Interviewer: The target is a PepSY domain-containing protein from Lactobacillus, and the site lies mainly along its strands. The design is an 81-residue minibinder.

Target sequence: MGQSTQLLDYDYTKEEALNLKKTISRQEANAVALRELHGSTPVLWELTDEDGKAIWKINLIYNNQKRELKIDALNKNII

Starting binder: DDDDEKVIRLKIIEELIKSIIKRIKKKKGNSIFYRQFALPDGDEIYFKIRIKDDDDDNDEAIKKIEKILEKIRKIIKKKKD

The two are predicted to dock like this:
């Protein structure tokens, strides 16, 4: 197990905020991603607003290649 | 073999981190969340960044991410040397 854990928690503005009360957690989005790409290594998780829709964008390494999954943060559907 | 794959994975992570910095600089005031990332070689670097209108917080986040980028670059260089 590694060391060197850094956690930065920066707030976002209200106008740019997603409806976080209803979005799934990072942990839940991560489970969806691993179910879709079993054996991958997620390396970046981003909750963002695309056209008014809350999206979990997850970048993973699969077979030594970068993959990206977009997951609807409200209903868990892979986009 | 093993080292080659680790370098490939670190380069992917390096590019993702560079894109994060670019998006923070570009999306000042826009809705971007950068939650965390982990290195595939057993070292884990976790940070969670939420972009907000306060410019000071964005600059601080960039500085911290740039330090992580330097760490990754040193690891890659050490394995190539």
């Amino acid at each position: 197990m590694g060391q060197s854990t850094q956690l930065l928690d920066y707030d976002y503005t209200k106008e740019e905020a997603l409806n976080l009360k209803k979005t799934i957690s990072r942990q839940e989005a991560n489970a969806v991603a691993l179910r879709e790409l079993h054996g991958s290594t997620p390396v970046l998780w981003e909750l963002t607003d695309e056209d008014g829709k809350a999206i979990w964008k997850i970048n993973l390494i699969y077979n030594n290649q970068k993959r990206e999954l977009k997951i609807d943060a409200l209903n868990k559907n892979i986009i | 073999d093993d080292d080659d794959e680790k370098v490939i994975r670190l380069k992917i992570i390096e590019e993702l981190i560079k894109s994060i910095i670019k998006r923070i600089k570009k999306k000042k005031g826009n809705s971007i969340f950068y939650r965390q990332f982990a290195l595939p070689d057993g070292d884990e670097i976790y940070f969670k960044i939420r972009i907000k209108d306060d410019d000071d917080d964005n600059d601080e986040a960039i500085k911290k991410i740039e330090k992580i980028l330097e760490k990754i670059r040193k690891i890659i260089k050490k394995k190539k040397d």

How do they meet?

Designer: Every structure and outcome here is a model prediction, and experiments might show otherwise. The binder's first helix lays Ile12, Ile13, Leu16 and Ile20 across a target patch that includes Val43, Leu44, Asn59, Ile61 and Lys66, while its Arg23 pairs with target Glu46. Its first strand touches target Val43 and Trp45, and its second strand and second helix meet the target's N-terminal stretch.

Interviewer: True or false: G29H/K48Y/E60I weakens predicted binding.

Designer: False, predicted binding barely shifts. Binder position 48 loses its backbone hydrogen bond to target Leu8, position 60 leaves target Tyr10, and 29 stays out of contact. The binder moves and gains backbone bonds to target Leu47 and Asp49, which may compensate. The start remains the working design.

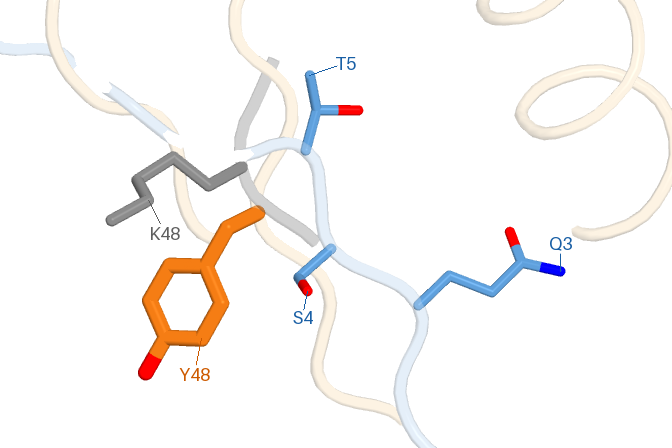
K48Y near target Gln3, Ser4 and Thr5, with the old binder overlaid on the new pose, the old side chain gray, the new orange and target residues blue. These views use one predicted model apiece and draw its polar contacts as dashes; the description keeps to bonds found in a majority of the models.

Interviewer: True or false: D43N/F47I would boost predicted affinity.

Designer: False, computed affinity goes down, and the variant has no reliable placement. In the binder's second strand, Phe47 rests on target Leu8 beforehand, while Asp43 only grazes the target. Losing the aromatic ring may matter, but the edits aren't separated.

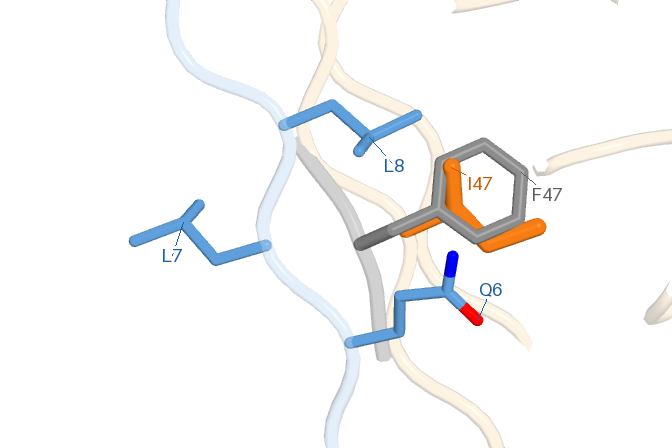
F47I beside target Gln6, Leu7 and Leu8.

Interviewer: Does L16D/Q36L/K52T favour or disfavour binding?

Designer: It disfavours predicted binding and leaves the pose uncertain. Originally, binder Leu16 lies against target Asn59 and Lys66, binder Gln36 against target Trp45, and binder Lys52 is free. Burying a charge at 16 could be costly.

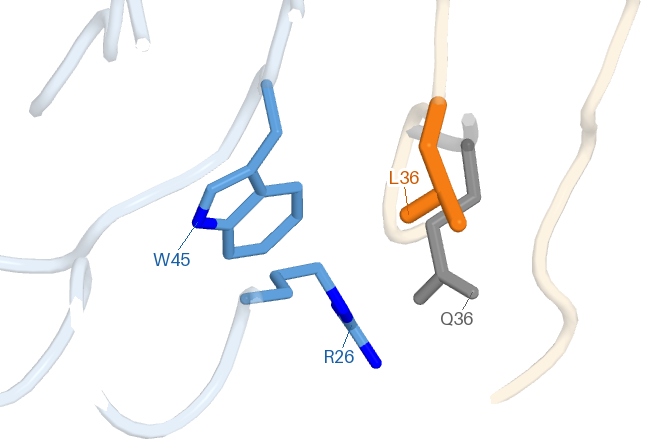
Q36L with target Arg26 and Trp45.

Interviewer: Would I12M/E44L/K52A bind better or worse than the working design?

Designer: Far worse, by prediction, with no dependable pose. Of the three original binder residues, only Ile12 is well seated, against target Ile61, Gln65 and Lys66. I suspect methionine's shape fits there less well.

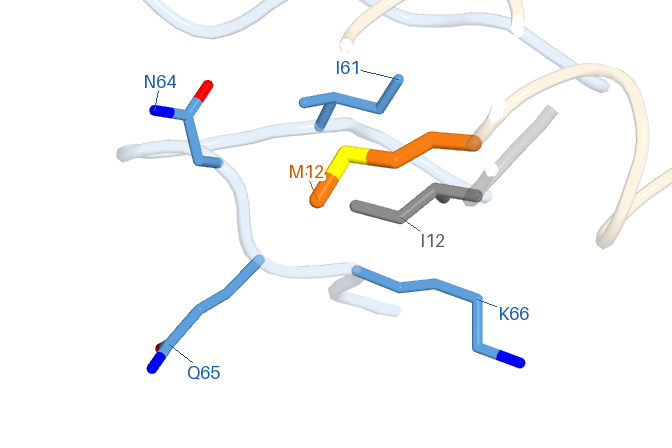
I12M among target Ile61, Asn64, Gln65 and Lys66.

Interviewer: True or false: F33N/K48E/K52I makes a weaker binder in the model.

Designer: False, modelled binding hardly changes. The pose shifts, binder residue 33 loses a faint contact, 48 releases target Leu8 and Asp9, and 52 just brushes target Glu15. Binder Arg50 also loses its salt bridge to target Asp11, so these N-terminal contacts look dispensable.

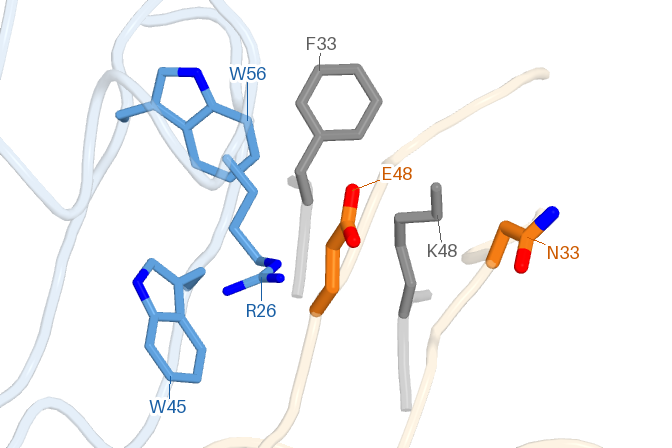
K48E and F33N with target Arg26, Trp45 and Trp56, the old binder overlaid on the new pose.

Interviewer: True or false: L16N/F37L/K48M would raise computed affinity.

Designer: False, predicted affinity falls, and the placement is unreliable. Beforehand, binder Leu16 meets target Asn59 and Lys66, binder Phe37 covers target Val43, and binder Lys48 touches target Asp9. A short polar residue at 16 may pack poorly, though the other edits could contribute.

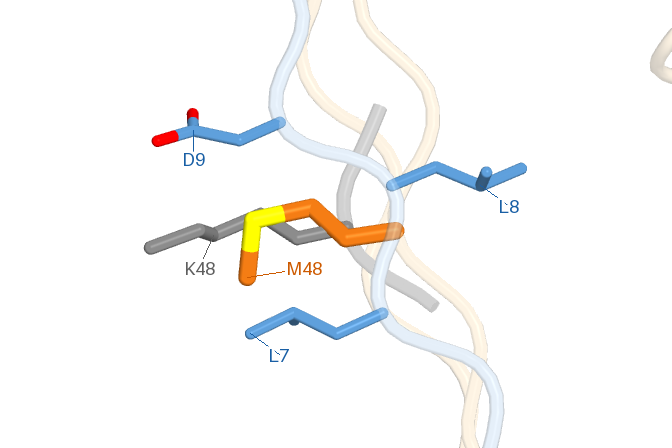
K48M near target Leu7, Leu8 and Asp9, the variant overlaid on the earlier pose.

Interviewer: Does Q36E/D54G favour or disfavour binding?

Designer: It favours predicted binding, and this becomes the working design. Binder Glu36 keeps glutamine's contact with target Trp45, adds a backbone hydrogen bond to it, and forms a salt bridge with target Arg26. The binder shifts, its first strand gaining contacts with target Thr48 and Asp49 while its second loosens from the N-terminal stretch. Loop position 54 is out of contact before and after, so Glu36 is the likelier cause, though it isn't isolated.

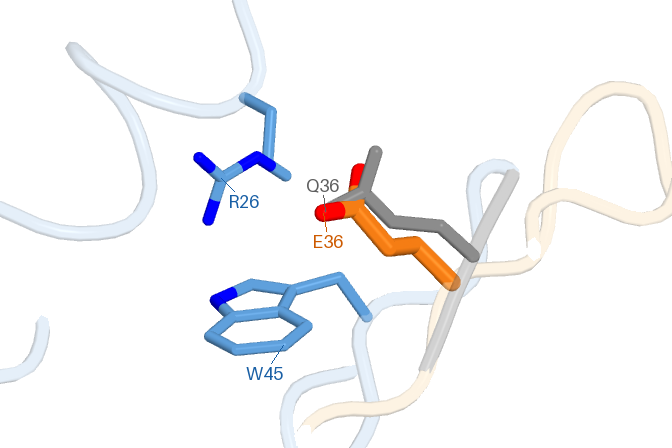
Q36E beside target Arg26 and Trp45.

Interviewer: Would L16F/F33Y bind better or worse than that design?

Designer: Far worse in the model, with no trustworthy pose. Before the edits, binder Phe33 nestles against target Tyr12, Leu20 and Leu47 through Asp49, and binder Leu16 still meets target Asn59 and Lys66. Either the added hydroxyl at 33 or the bulky ring at 16 could spoil the fit.

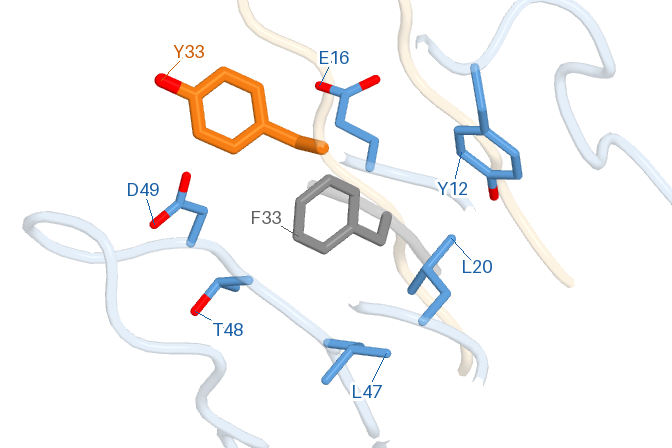
F33Y among target Tyr12, Leu20, Leu47, Thr48 and Asp49, the variant overlaid on the earlier pose.

Interviewer: True or false: L16Q/K48L weakens modelled binding.

Designer: True, it is predicted to be far weaker, and its position is uncertain. Binder Lys48 has no lasting contact in the working design, so suspicion falls on 16, where polar glutamine replaces the leucine resting on target Asn59 and Lys66.

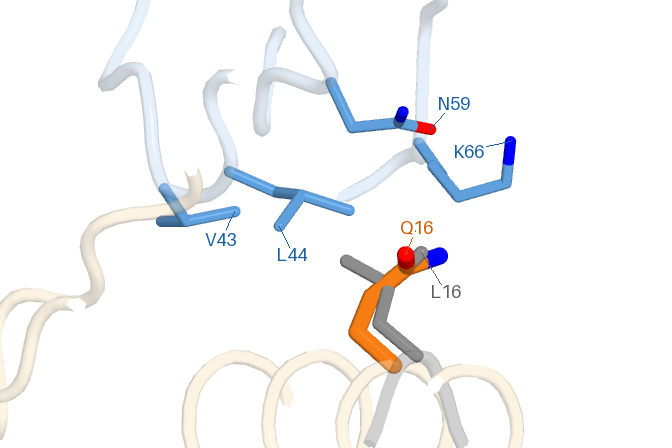
L16Q near target Val43, Leu44, Asn59 and Lys66, the variant overlaid on the earlier pose.

Interviewer: True or false: E60D/E66N/K78E would boost expected affinity.

Designer: False, computed affinity stays level. All three sit in the binder's second helix without steady target contacts before or after, which probably explains the tolerance.

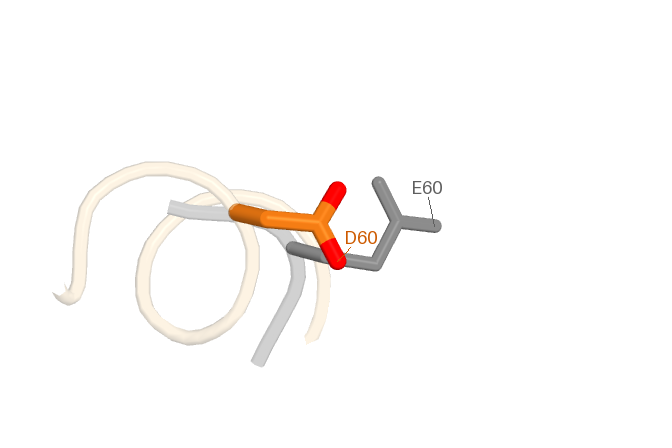
E60D, with no target residue near enough to draw.

Interviewer: Does E36V/A61E favour or disfavour binding?

Designer: Neither, by prediction. Binder Val36 still touches target Trp45 but loses the backbone bond to it and the salt bridge to target Arg26, while binder position 61 stays clear. The pose shifts. The contacts don't explain why those losses cost so little, but the salt bridge appears not to be essential.

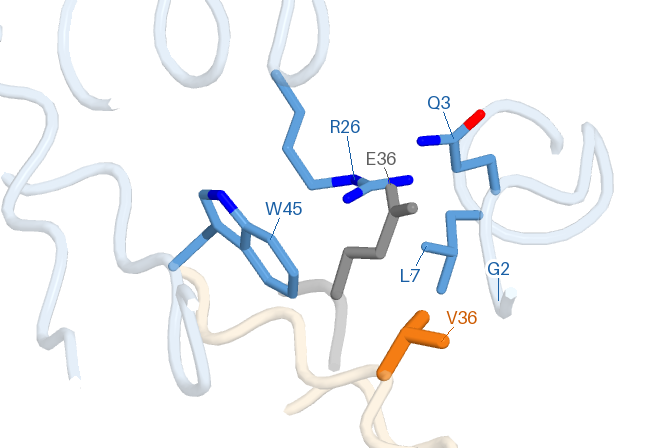
E36V with target Arg26 and Trp45, alongside Gly2, Gln3 and Leu7.

Interviewer: Would F33M/A38W/K52Y bind better or worse than the working design?

Designer: About the same in the model. Binder Met33 loses target Tyr12 but keeps phenylalanine's other contacts, including the backbone bond to target Leu47. Binder Trp38, like alanine, bonds to the backbone of target Val43, and loop position 52 stays free. Backbone pairing plausibly makes these strand positions forgiving.

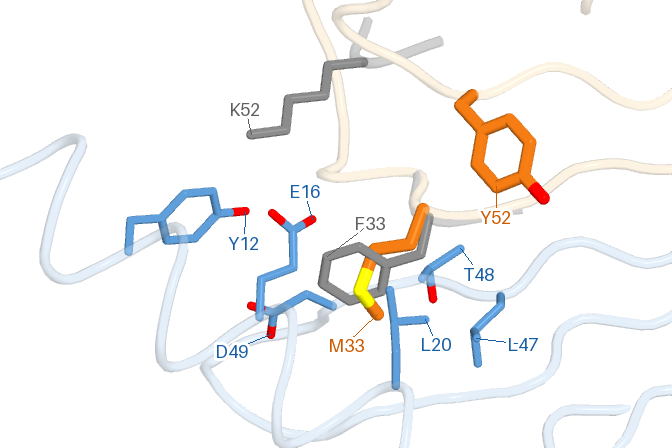
F33M and K52Y, with target Tyr12, Leu20, Leu47, Thr48 and Asp49.

Interviewer: True or false: E36H/K64F makes a weaker binder by prediction.

Designer: True, computed binding weakens. Binder His36 only grazes target Trp45, losing the backbone bond and the bridge to target Arg26. As the pose shifts, the first strand also gives up contacts with target Leu20, Thr48 and Asp49, which may be why this round fares worse than the one with valine. Binder Phe64 newly reaches target Gln6, Leu7 and Leu8, apparently without making up the difference.

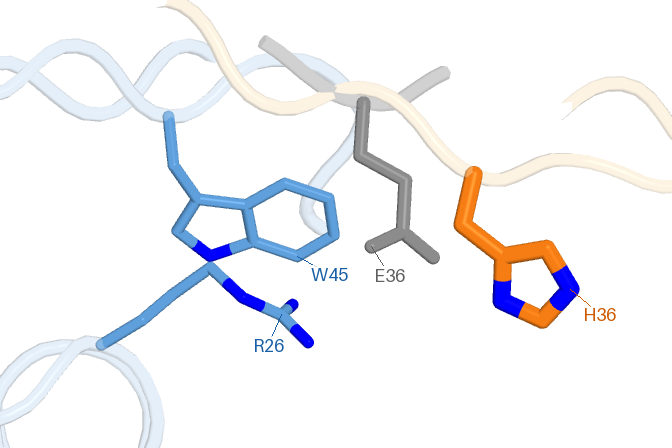
E36H beside target Arg26 and Trp45.

Interviewer: True or false: F37V/Y46D/I49Y would raise modelled affinity.

Designer: False, predicted affinity holds steady. Binder Phe37 lies on target Val43 and Leu44, which the smaller valine merely brushes, so the ring seems dispensable. Binder positions 46 and 49 have no stable contact either way.

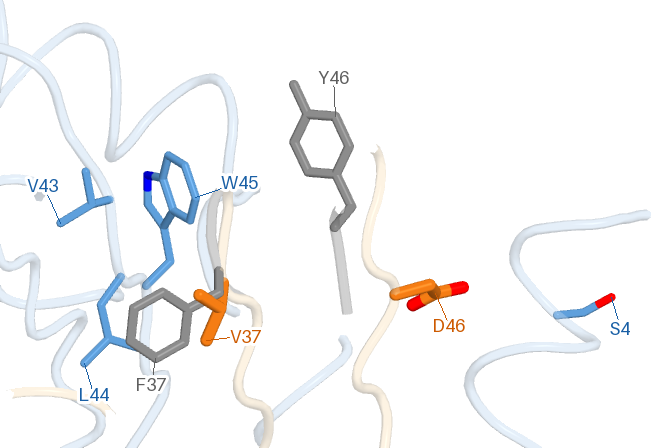
F37V and Y46D with target Ser4, Val43, Leu44 and Trp45.

Interviewer: Does I12M/Y46L favour or disfavour binding?

Designer: It strongly disfavours predicted binding. Binder residue 12 trades target Gln65 for Ile61 while keeping Lys66. The pose shifts, and binder Glu5 leaves target Asn64. Position 46 stays off the interface, so methionine is the likelier cause.

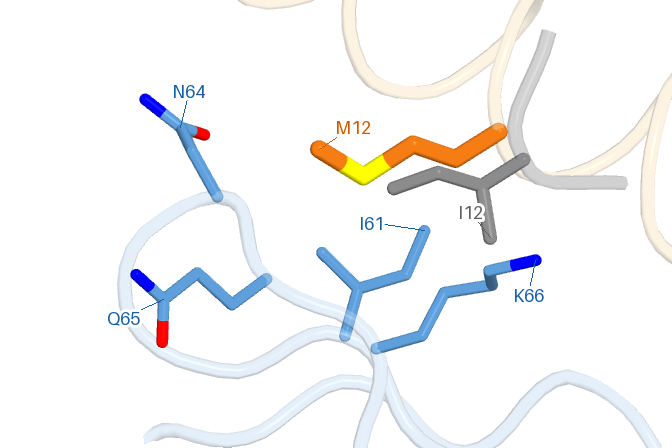
I12M beside target Ile61, Asn64, Gln65 and Lys66.

Interviewer: Would I12L/K48E bind better or worse than the working design?

Designer: Far worse, as computed. Binder Leu12 keeps target Gln65 and gains Ile61, but both it and binder Leu16 lose target Lys66. Binder position 48 goes from no contact to skimming target Gln6. Leucine and methionine are both hydrophobic, so I infer that isoleucine's shape, branched next to the backbone, is what suits this spot.

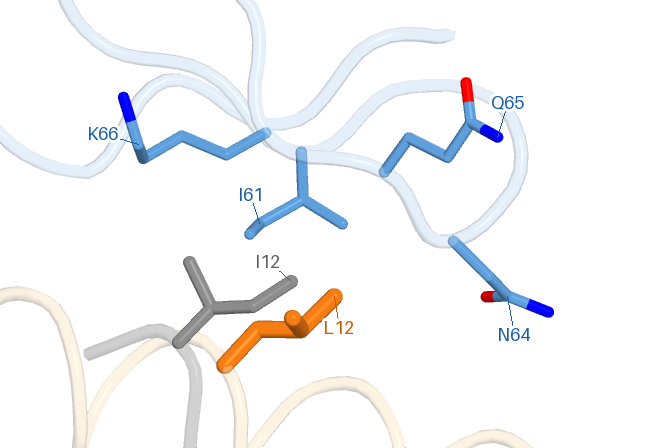
I12L among target Ile61, Asn64, Gln65 and Lys66.

Interviewer: True or false: R23K/R35M/A61E weakens computed binding.

Designer: False, it is predicted to bind far more strongly and becomes the working design. Binder Lys23, like arginine, pairs with target Glu46 and sits near the positive target Lys57. Binder Met35 gives up arginine's bridge to Glu46 but stays on target Leu44, a good partner for a nonpolar chain. Position 61 remains free. In the shifted pose, binder Leu16 gains target Leu44, and binder Asn30 and Ser31 hydrogen-bond to target Thr48 and Glu46, though a backbone bond to target Asp49 goes. Methionine may let the strand settle differently, but no edit is isolated.

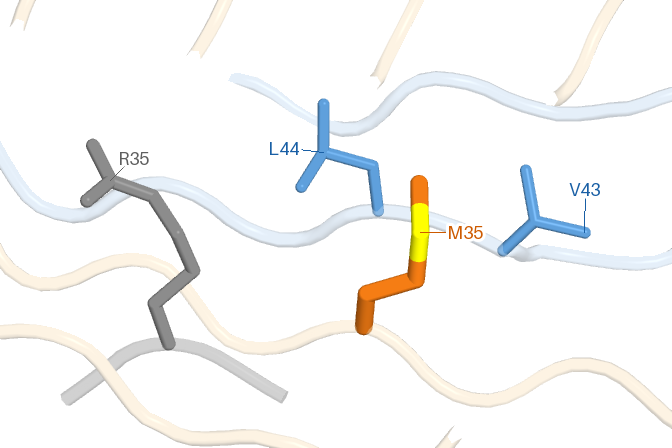
R35M beside target Val43 and Leu44, the old binder overlaid on the new pose.

Interviewer: True or false: L16Y/N30L would boost predicted affinity.

Designer: False, modelled affinity drops sharply. Binder Tyr16 keeps target Leu44 and hydrogen-bonds to Glu46, but leaves Asn59 and Lys66. Binder position 30 loses its bond to target Thr48. The helix shifts, with binder Glu5 and Arg9 leaving target Asn64 for other partners, perhaps because the ring cannot fit leucine's space.

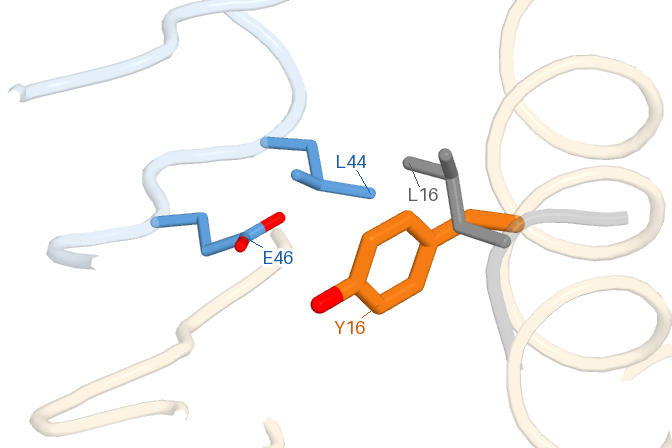
L16Y with target Leu44 and Glu46, the old binder overlaid on the new pose.

Interviewer: Does L16Y/S31M favour or disfavour binding?

Designer: It strongly disfavours computed binding, and the binder adopts a different pose. Its Tyr16 again exchanges target Asn59 and Lys66 for Glu46, while its Met31 loses serine's hydrogen bonds to target Glu46 and Thr48. Tyrosine is common to both rounds, though each also removes a strand contact.

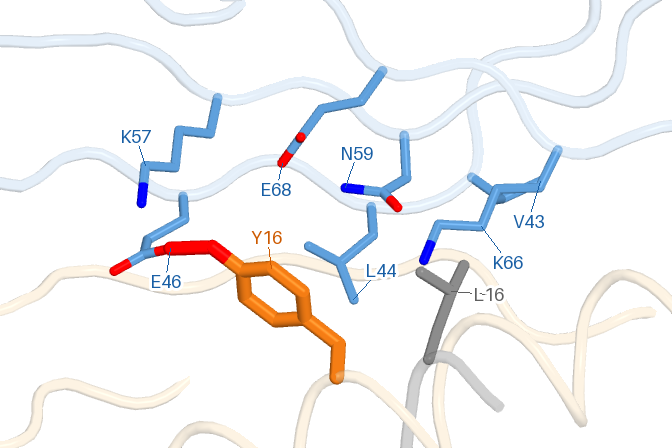
L16Y among target Leu44, Glu46, Asn59 and Lys66.

Interviewer: Which design comes out best overall?

Designer: The one carrying R23K/R35M/Q36E/D54G/A61E. It is predicted to bind far better than the start, with a confidently modelled interface.

Final binder: DDDDEKVIRLKIIEELIKSIIKKIKKKKGNSIFYMEFALPDGDEIYFKIRIKDGDDDNDEEIKKIEKILEKIRKIIKKKKD

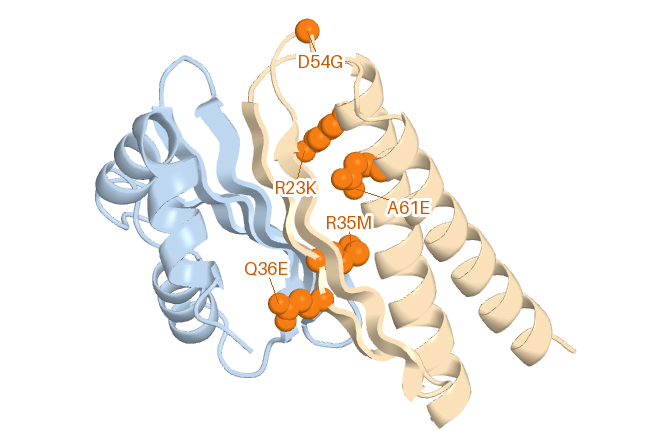
The final complex, with the target pale blue, the binder pale orange and side chains that differ from the start as orange spheres.

Interviewer: So what does this target want from a binder?

Designer: The predictions favour a hydrophobic helix face beside a paired strand. On the binder's helix, they favour Ile12 against target Ile61, Gln65 and Lys66, and Leu16 against target Leu44, Asn59 and Lys66. Binder Ile13 and Ile20 extend that face, flanked by Glu5 and Arg9 bonding to target Asn64 and a positive residue at 23 facing target Glu46.

On the strand, they favour backbone pairing with target Val43, Trp45 and Leu47, small polar residues at binder positions 30 and 31, and methionine at 35 over target Leu44. Glutamate at 36 complements target Arg26, although a valine variant scores similarly. Contacts with the target's N-terminal stretch seem optional.

Above all, the predictions argue against replacing binder Ile12 or Leu16. Every variant that changes either fares worse, even with another hydrophobic residue. Those edits always come with others, but the pattern suggests that shape matters there as well as hydrophobicity.